# Shaping a nanobody against urease subunit gamma

The starting design is a 112-residue nanobody that lies across a mostly helical face of urease subunit gamma from Nitrososphaerota.

Target sequence: MIDIQIIIKGEKAQNSFSQKYYYPHESDEEIFFNSVQLVIARIEKKLKINLNEVLTIFLDFLVREHRKKRDIDEIKENLSKLLTHDQVLIGVPELVKKIEFSGRIDLNPKFTIVLNEPILIPEYIIKA

Starting nanobody: EVQLVESGGGLVQAGGSLRLSCVASGINLGFGYAAWYRQPPGNERDWVATIFLVYISYADSVKGRFTVSRDNAKNTLYLQMNSLEPEDTATYYCWDGRTDIWGQGTLVTVSS

In silico complex, binder last:
């Protein structure tokens, strides 16, 4: 069971929104995991991904690591290491300045994870 | 049919090295979520390493000694094990996160 609300805040306050991911049964979760594979295929082809595809990747990692009993603080740290600016469409990093994940996975206690600027700037860009 | 087949296990002296391979068939490993686990004799299966996109992580007990990599052209996941210790003795399994399929395992025995 996946029951996660994502709240996103962009660079401008009016660019905030929330999205609910609710998959109570394995058959519902299968639909989500199939969508993850489509996003991974786009990344493998070096295509840039949109905001919803970014959220899909983050949620997939969160669910998998949480189910493997990884510590929440470790999951939070590692979510910020998944994607770089060159993998996303122009404007997406400005839309995801802050992400909050809250809810529960399976019968585990509810949790909250807050990320700030979770999309990395590639090292070669930083040194320019 | 989806299969993962580990190989490269064996008997090795402490301080030695082994390279494990996990060849997938019926699926493309790609950049998907995959992992290595190990089960020491008489113990539970322990996480060893995870790979997903460019993200790689290791259990504290193997950091600096083990390296995970993949070769997508060969549809293969690798685990390079260096500076092996007797505590590394276990059956090593690869796991694909998309299919939730495990390999059959390959036994690694590290003698002192």
């Amino acid at each position: 069971m996946i029951d996660i609300q994502i709240i996103i805040k962009g660079e401008k306050a009016q660019n905030s929104f929330s999205q609910k991911y609710y998959y109570p049964h394995e058959s519902d979760e299968e639909i989500f995991f199939n969508s993850v594979q489509l996003v991974i295929a786009r990344i493998e082809k070096k295509l840039k991904i949109n905001l919803n595809e970014v959220l899909t990747i983050f949620l997939d990692f969160l669910v998998r690591e949480h189910r493997k009993k990884r510590d929440i603080d470790e999951i939070k740290e590692n979510l910020s290491k998944l994607l770089t600016h060159d993998q996303v469409l122009i404007g997406v990093p400005e839309l995801v300045k802050k992400i909050e994940f809250s809810g529960r996975i399976d019968l585990n206690p509810k949790f909250t994870i807050v990320l700030n600027e979770p999309i990395l700037i590639p090292e070669y860009i930083i040194k320019a | 049919e989806v299969q993962l087949v580990e190989s490269g296990g064996g008997l090795v002296q402490a301080g030695g090295s082994l390279r494990l391979s996990c060849v997938a068939s019926g699926i493309n490993l790609g950049f998907g979520y995959a992992a290595w686990y190990r089960q020491p004799p008489g113990n539970e299966r322990d996480w060893v390493a995870t790979i997903f996109l460019v993200y790689i992580s290791y259990a504290d007990s193997v950091k600096g000694r083990f390296t995970v990599s993949r070769d997508n052209a060969k549809n293969t996941l690798y685990l390079q094990m260096n500076s092996l210790e007797p505590e590394d003795t276990a059956t090593y399994y690869c796991w694909d996160g998309r299919t939730d399929i495990w390999g059959q395992g390959t036994l690694v025995t590290v003698s002192s």

Both chains are numbered sequentially, without an antibody numbering scheme. The binder's CDR2 loop covers a hydrophobic patch formed by the target's Ile40, Ile43, Ile57, Phe61 and Leu82. CDR1 meets the target's Glu44, Phe61, Arg64 and Glu65, while CDR3 and the framework reach its Gln37, Arg64, Lys68 and Arg70.

All structures and outcomes here are computed predictions, not laboratory measurements. Each candidate is built from and compared with the reference, meaning the best design so far.

## 1. Tyr33Asp

What happens with Tyr33Asp in the binder's CDR1?

Result: The candidate ranks lower. Tyr33 rests against the target's Phe61, Arg64 and Glu65 and hydrogen-bonds to Glu65, whereas the variant cannot be placed reliably. Aspartate is probably too short to cover that surface, and it brings a negative charge toward Glu65.

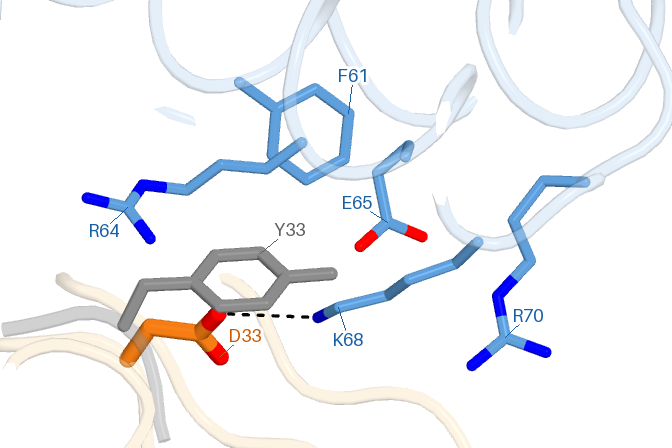
Tyr33Asp near the target's Phe61, Arg64 and Glu65, with the old side chain gray, the new one orange and target residues blue. These views use one predicted model apiece and draw its polar contacts as dashes; some don't hold up in repeat predictions, and the text doesn't count them.

## 2. Phe31Val

How does the design respond to Phe31Val, also in CDR1?

Result: Predicted binding is much weaker. Phe31 leans on the target's Glu44 and hydrogen-bonds to it through the backbone. With valine, no dependable binding geometry emerges. Its short side chain, branched close to the backbone, may lack the necessary reach or distort the loop.

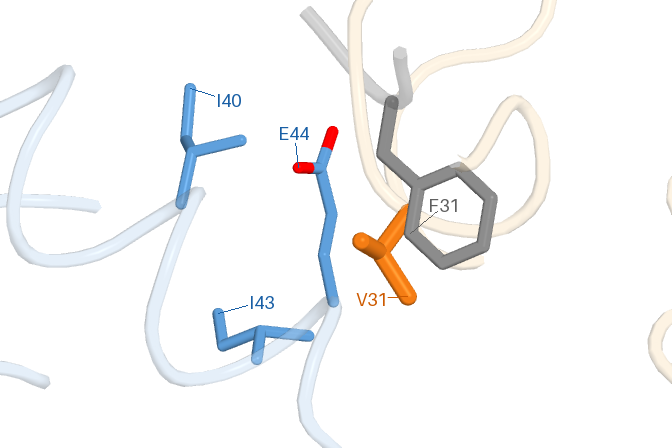
Phe31Val beside the target's Ile40, Ile43 and Glu44.

## 3. Tyr33Lys

What does the calculation make of Tyr33Lys?

Result: It is strongly disfavored, and the binder's position becomes uncertain. Lysine could in principle pair with the target's Glu65, but Arg64 and Lys68 are nearby too. A flexible charged chain seems a poor substitute for the ring that covers Phe61.

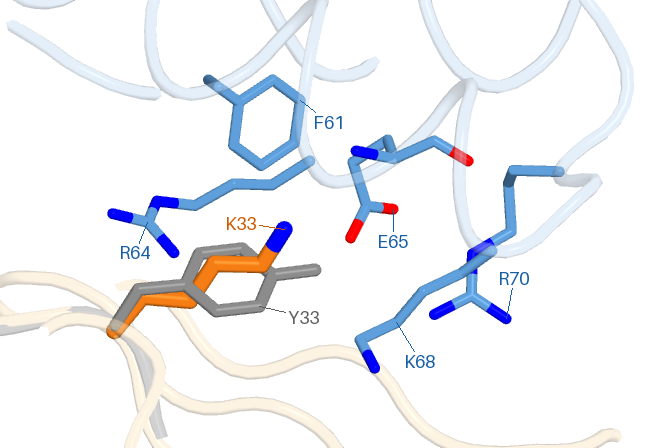
Tyr33Lys laid onto the reference pose, with the target's Phe61, Arg64, Glu65 and Lys68.

## 4. Tyr33Arg

Where does Tyr33Arg rank?

Result: It comes out behind in the prediction, again without a trustworthy pose. Arginine has a flat end and can donate hydrogen bonds, yet it does not stand in for tyrosine. Since both signs of charge lose here, the likely need is an uncharged ring against the target's Phe61 and Arg64.

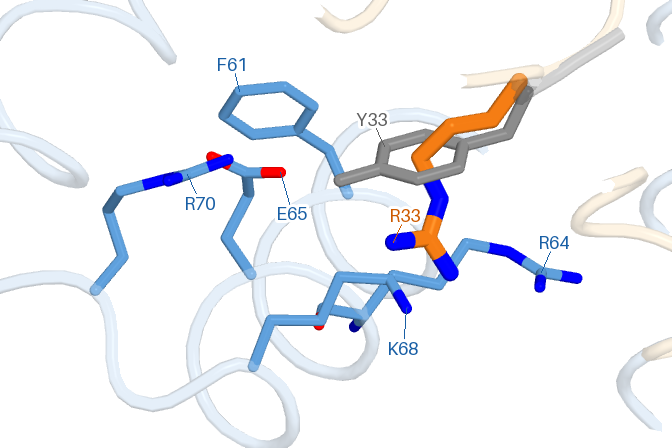
Tyr33Arg overlaid on the reference pose, near the target's Phe61, Arg64 and Glu65.

## 5. Gly30Glu

What follows from Gly30Glu in CDR1?

Result: The candidate ranks far lower. Gly30 only grazes the target's Glu44, and the variant has no well-defined placement. The new carboxylate may repel Glu44, or the loop may need backbone angles that glycine adopts most easily.

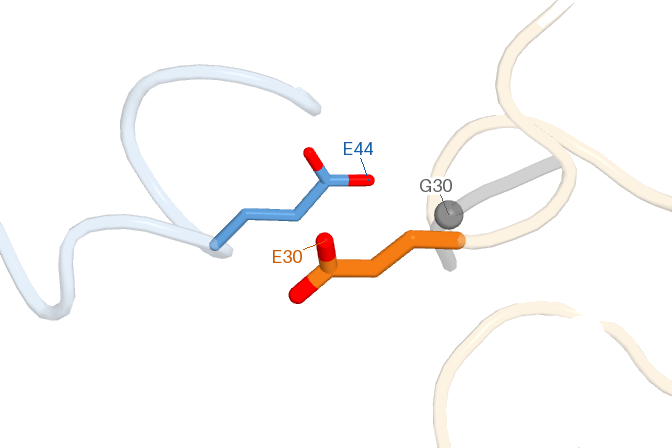
Gly30Glu superimposed on the reference pose, next to the target's Glu44.

## 6. Val54Trp

How does Val54Trp in CDR2 fare?

Result: The calculation disfavors it. Val54 makes only glancing contact with the target's Lys81 and Leu82, and tryptophan leaves the complex unresolved. The large ring system may not fit where this target helix ends.

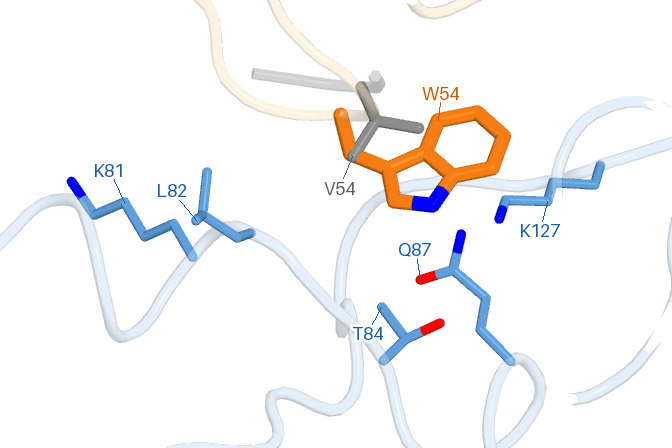
Val54Trp with the target's Lys81, Leu82, Thr84 and Gln87.

## 7. Tyr55Met

What is the effect of Tyr55Met in CDR2?

Result: Predicted binding is much stronger, and this candidate becomes the reference. Tyr55 lies against the target's Phe61, Asn78 and Leu82 and hydrogen-bonds to Asn78. Methionine gives up that bond but keeps all three neighbors and adds Lys81. The binder's Phe31 also gains contact with the target's Ile43. A flexible nonpolar chain plausibly follows this surface better than a rigid ring.

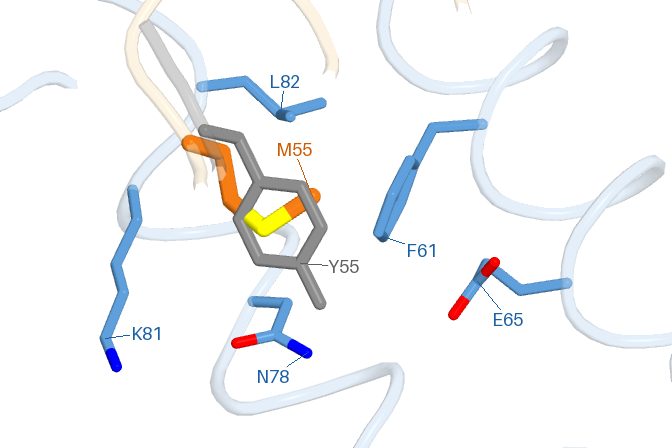
Tyr55Met among the target's Phe61, Asn78, Lys81 and Leu82.

## 8. Leu53Phe

How does Leu53Phe in CDR2 compare with the new reference?

Result: It falls far behind in the prediction. Leu53 nestles against the target's Ile43 and Leu82, while the phenylalanine variant finds no convincing pose. The site is hydrophobic, so the likely obstacle is the size and stiffness of the ring.

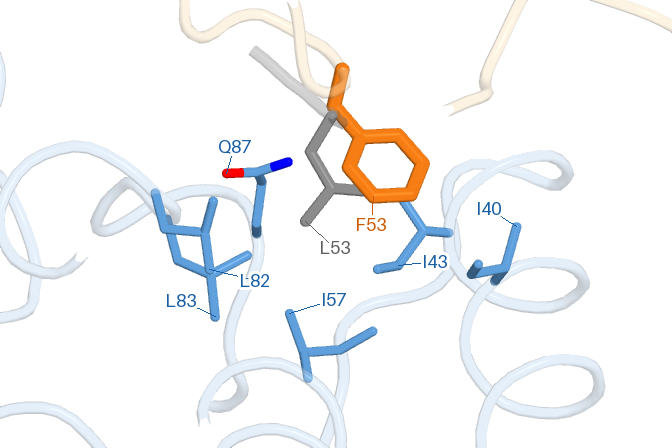
Leu53Phe near the target's Ile43, Ile57, Leu82 and Leu83.

## 9. Arg98Glu

What comes of Arg98Glu, a charge reversal in CDR3?

Result: The candidate ranks much lower. Like arginine, glutamate touches and hydrogen-bonds to the target's Gln37, and it adds a salt bridge to Arg64. The binder's Leu53 also gains contact with the target's Ile57, and the binder's Ser57 bonds to Asn78. These apparent gains leave the drop unexplained.

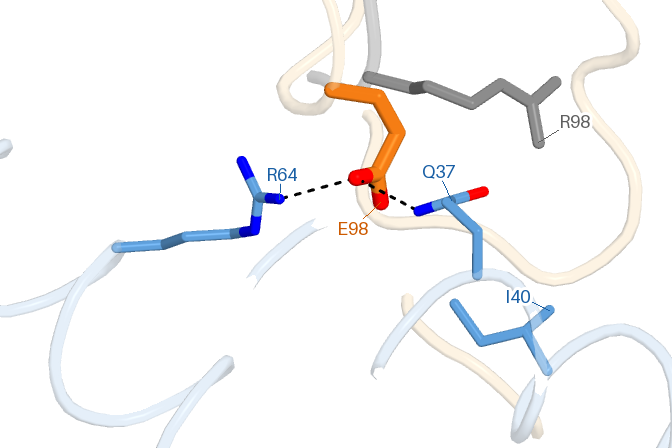
Arg98Glu with the target's Gln37, Ile40 and Arg64.

## 10. Gly97Glu

And what of Gly97Glu, one position earlier in CDR3?

Result: It is heavily disfavored by the calculation. Gly97 hydrogen-bonds through its backbone to the target's Arg64. Glutamate trades this for packing on Arg64 and salt bridges to Arg64 and Lys68.

Other contacts shift too. The binder's Tyr33 gains packing and a hydrogen bond with Lys68 but loses its packing on Glu65, and its Val54 settles against Leu82. Hydrogen bonds from the binder's Thr50 to Arg70 and from its Arg98 to Gln37 disappear. Making room for a side chain may cost more than the salt bridges return.

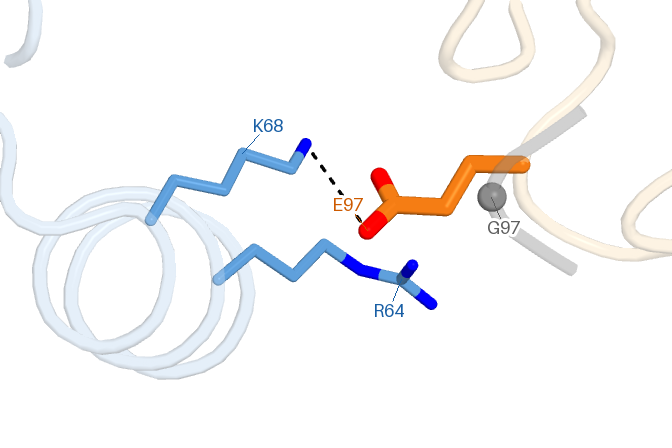
Gly97Glu facing the target's Arg64 and Lys68.

## 11. Val54Asn

What does Val54Asn do in CDR2?

Result: It comes out ahead in the prediction and is carried forward alongside Met55. Valine only skims the target's Lys81, Leu82 and Gln87. Asn54 sits against Leu82, forms a backbone-to-backbone hydrogen bond with it, and uses its side chain to bond with the Leu82 backbone and with Gln87. Elsewhere, the binder's Leu53 gains contact with the target's Ile57, while its Arg98 loses the bond to Gln37.

Helix ends expose unpaired backbone groups, which may explain why a small amide suits this spot better than valine or tryptophan.

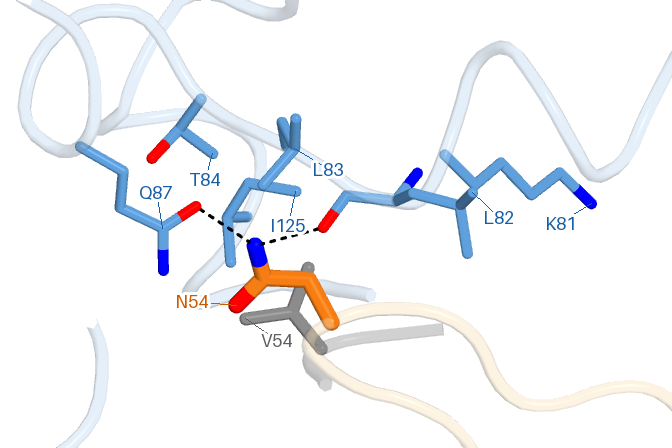
Val54Asn beside the target's Lys81, Leu82, Leu83 and Gln87.

## 12. Gly32Ser/Ser57Asp

How does Gly32Ser/Ser57Asp, spanning CDR1 and CDR2, turn out?

Result: It ranks about level, so the reference stays. Binder position 32 remains only loosely in touch with the target's Ile40 and Glu44. Where the binder's Ser57 brushes Asn78, Asp57 packs and hydrogen-bonds, but it also sits near the target's acidic Glu65 and Glu74. The binder's Arg98 regains its bond to Gln37. Repulsion may cancel these gains, though the two changes cannot be judged separately.

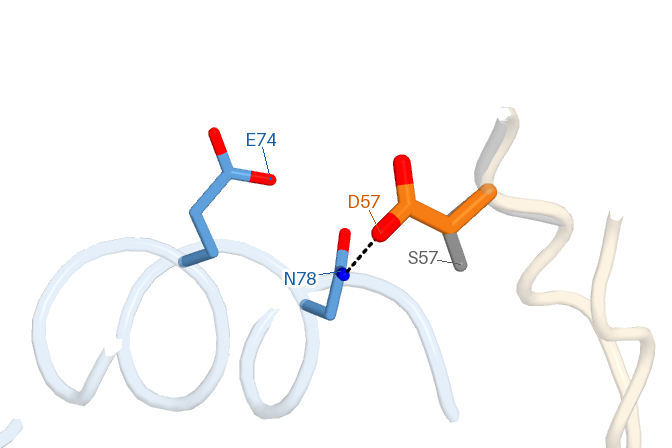
Ser57Asp near the target's Glu74 and Asn78.

## 13. Arg98Phe

What is the outcome of Arg98Phe in CDR3?

Result: Predicted binding is weaker. Phenylalanine leaves arginine's partner, the target's Gln37, and lies on Ile40 and Arg64. The binder's Ser57 gains a bond to Asn78, but CDR1 suffers: Phe31 loses its contact with Ile43 and its backbone bond to Glu44, and Tyr33 comes away from Phe61. The ring seems to win its contacts at that loop's expense.

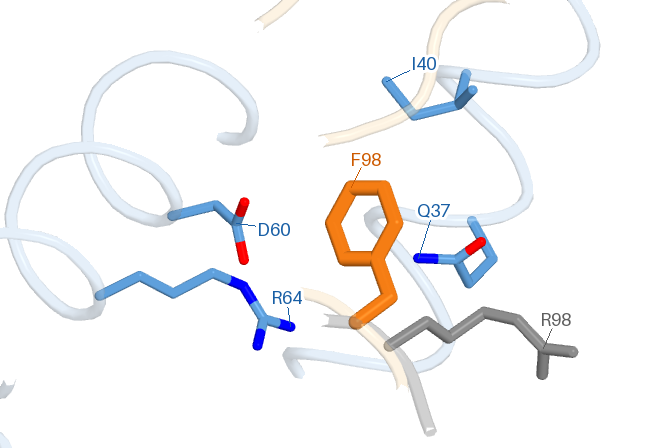
Arg98Phe with the target's Gln37, Ile40, Asp60 and Arg64.

## 14. Phe52Tyr/Leu53Ile

Where does the CDR2 pair Phe52Tyr/Leu53Ile land?

Result: The calculation favors it, and both changes join the reference. Tyr52 keeps phenylalanine's contacts with the target's Ile40, Phe61 and Leu82, loses the one with Ile57, and adds a hydrogen bond to the target's Asp60. Ile53 retains Ile43 and Ile57 while exchanging Leu82 for Leu83. Both the added hydroxyl and the reshaped aliphatic chain could help, and neither is tested alone.

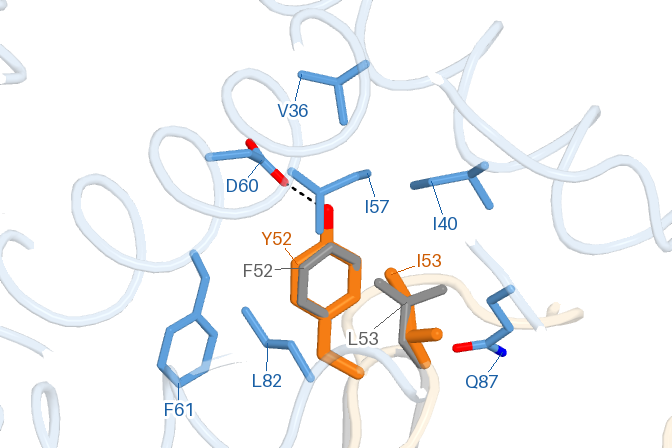
Phe52Tyr/Leu53Ile near the target's Ile40, Ile57, Asp60, Phe61 and Leu82.

## 15. Ser57Asn

How does the binder fare with Ser57Asn in CDR2?

Result: The ranking is essentially unchanged, and the change is not kept. Serine lightly touches the target's Glu65 and Asn78, whereas asparagine rests on Asn78 and hydrogen-bonds to Glu74. The binder's own Asp60 no longer sits close to the like-charged Glu74, but its Thr50 loses a bond to Arg70. These exchanges may roughly balance.

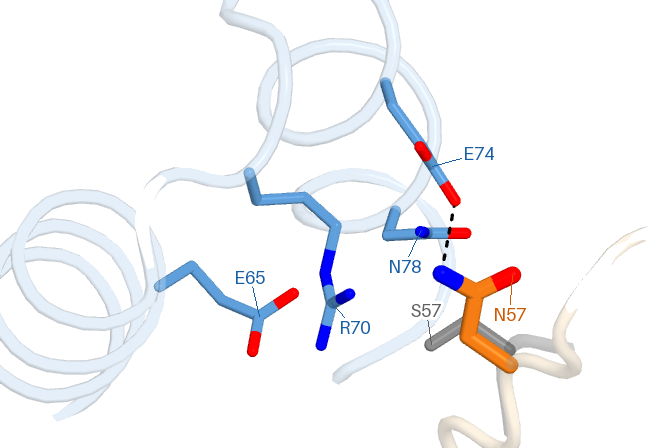
Ser57Asn among the target's Glu65, Arg70, Glu74 and Asn78.

## 16. Phe52-position and Ser57 changes: Tyr52Asp/Ser57Tyr

What happens when CDR2 carries Tyr52Asp/Ser57Tyr?

Result: Predicted binding is far weaker, with no credible arrangement of the two chains. The binder's Ser57 has little contact to lose, but its Tyr52 covers the target's Ile40, Phe61 and Leu82 and bonds to Asp60. Aspartate there would put a charge into a hydrophobic patch beside another acid. That is the likelier cause, although the bulky Tyr57 may contribute.

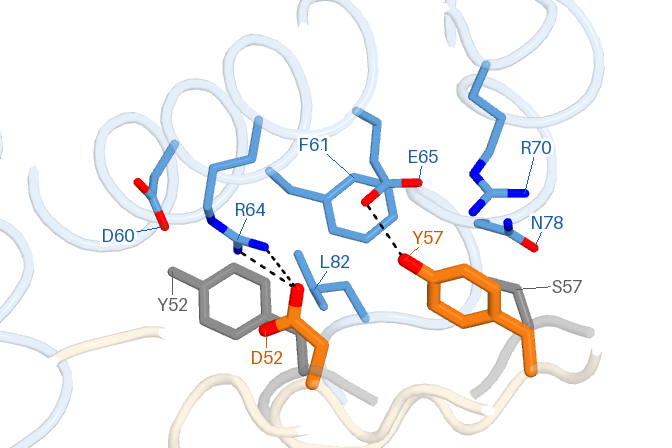
Tyr52Asp/Ser57Tyr with the target's Asp60, Phe61, Glu65, Asn78 and Leu82.

## 17. Phe31Leu/Arg98Asp

How is Phe31Leu/Arg98Asp, in CDR1 and CDR3, ranked?

Result: It comes out roughly even in the prediction, and the reference stands. Leu31 preserves phenylalanine's contacts with the target's Ile43 and Glu44, including the backbone bond. Asp98 keeps the hydrogen bond to Gln37, loses the packing there and forms a salt bridge with Arg64. Leucine may have the reach that valine lacks, and an acid at binder position 98 is not always costly, though opposing effects could be hidden in the pair.

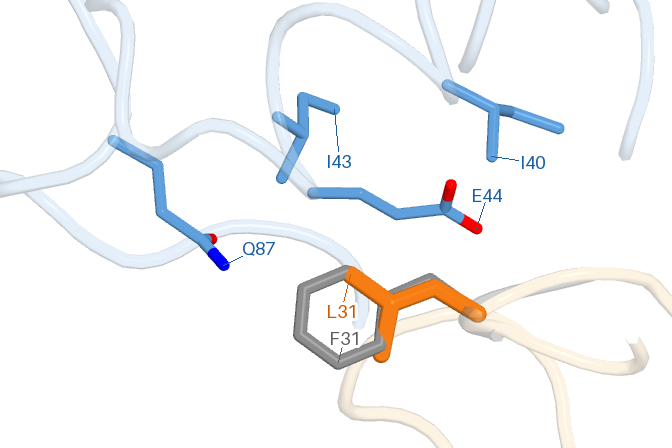
Phe31Leu beside the target's Ile40, Ile43 and Glu44.

## The final design and what the target wants

The best design is candidate 14, which carries Phe52Tyr/Leu53Ile/Val54Asn/Tyr55Met. It ranks far higher than the start, and its interface is predicted with confidence.

Final nanobody: EVQLVESGGGLVQAGGSLRLSCVASGINLGFGYAAWYRQPPGNERDWVATIYINMISYADSVKGRFTVSRDNAKNTLYLQMNSLEPEDTATYYCWDGRTDIWGQGTLVTVSS

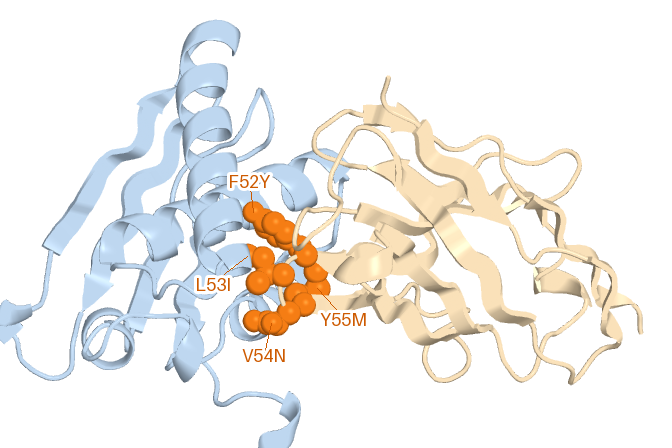
The whole final complex, with the target pale blue, the binder pale orange and the side chains that differ from the start as orange spheres.

The predictions favor a CDR2 that fits the target's hydrophobic patch closely and hydrogen-bonds at its rim. At binder positions 52 and 53, that means a tyrosine reaching the target's Asp60, paired with a branched aliphatic residue against Ile43 and Ile57. Position 54 suits a small amide that bonds to the Leu82 backbone and Gln87. Position 55 suits a flexible nonpolar chain across Phe61, Asn78, Lys81 and Leu82.

Around this core, the calculation favors keeping the binder's Tyr33, Gly30 and Gly97, with a sizeable hydrophobic residue at 31. Arg98, which meets the target's Gln37, is not bettered. The binder's Tyr37, Trp47, Thr50 and Trp95 engage the target's Lys68 and Arg70, but their importance is untested.

The predictions argue against charge at binder position 33, valine at 31, glutamate at 30, 97 or 98, large rings at 53, 54 or 98, and probably an acid at 52. No candidate that adds a salt bridge ranks higher, so this target appears to reward close fit and well-placed hydrogen bonds more than extra charge pairs.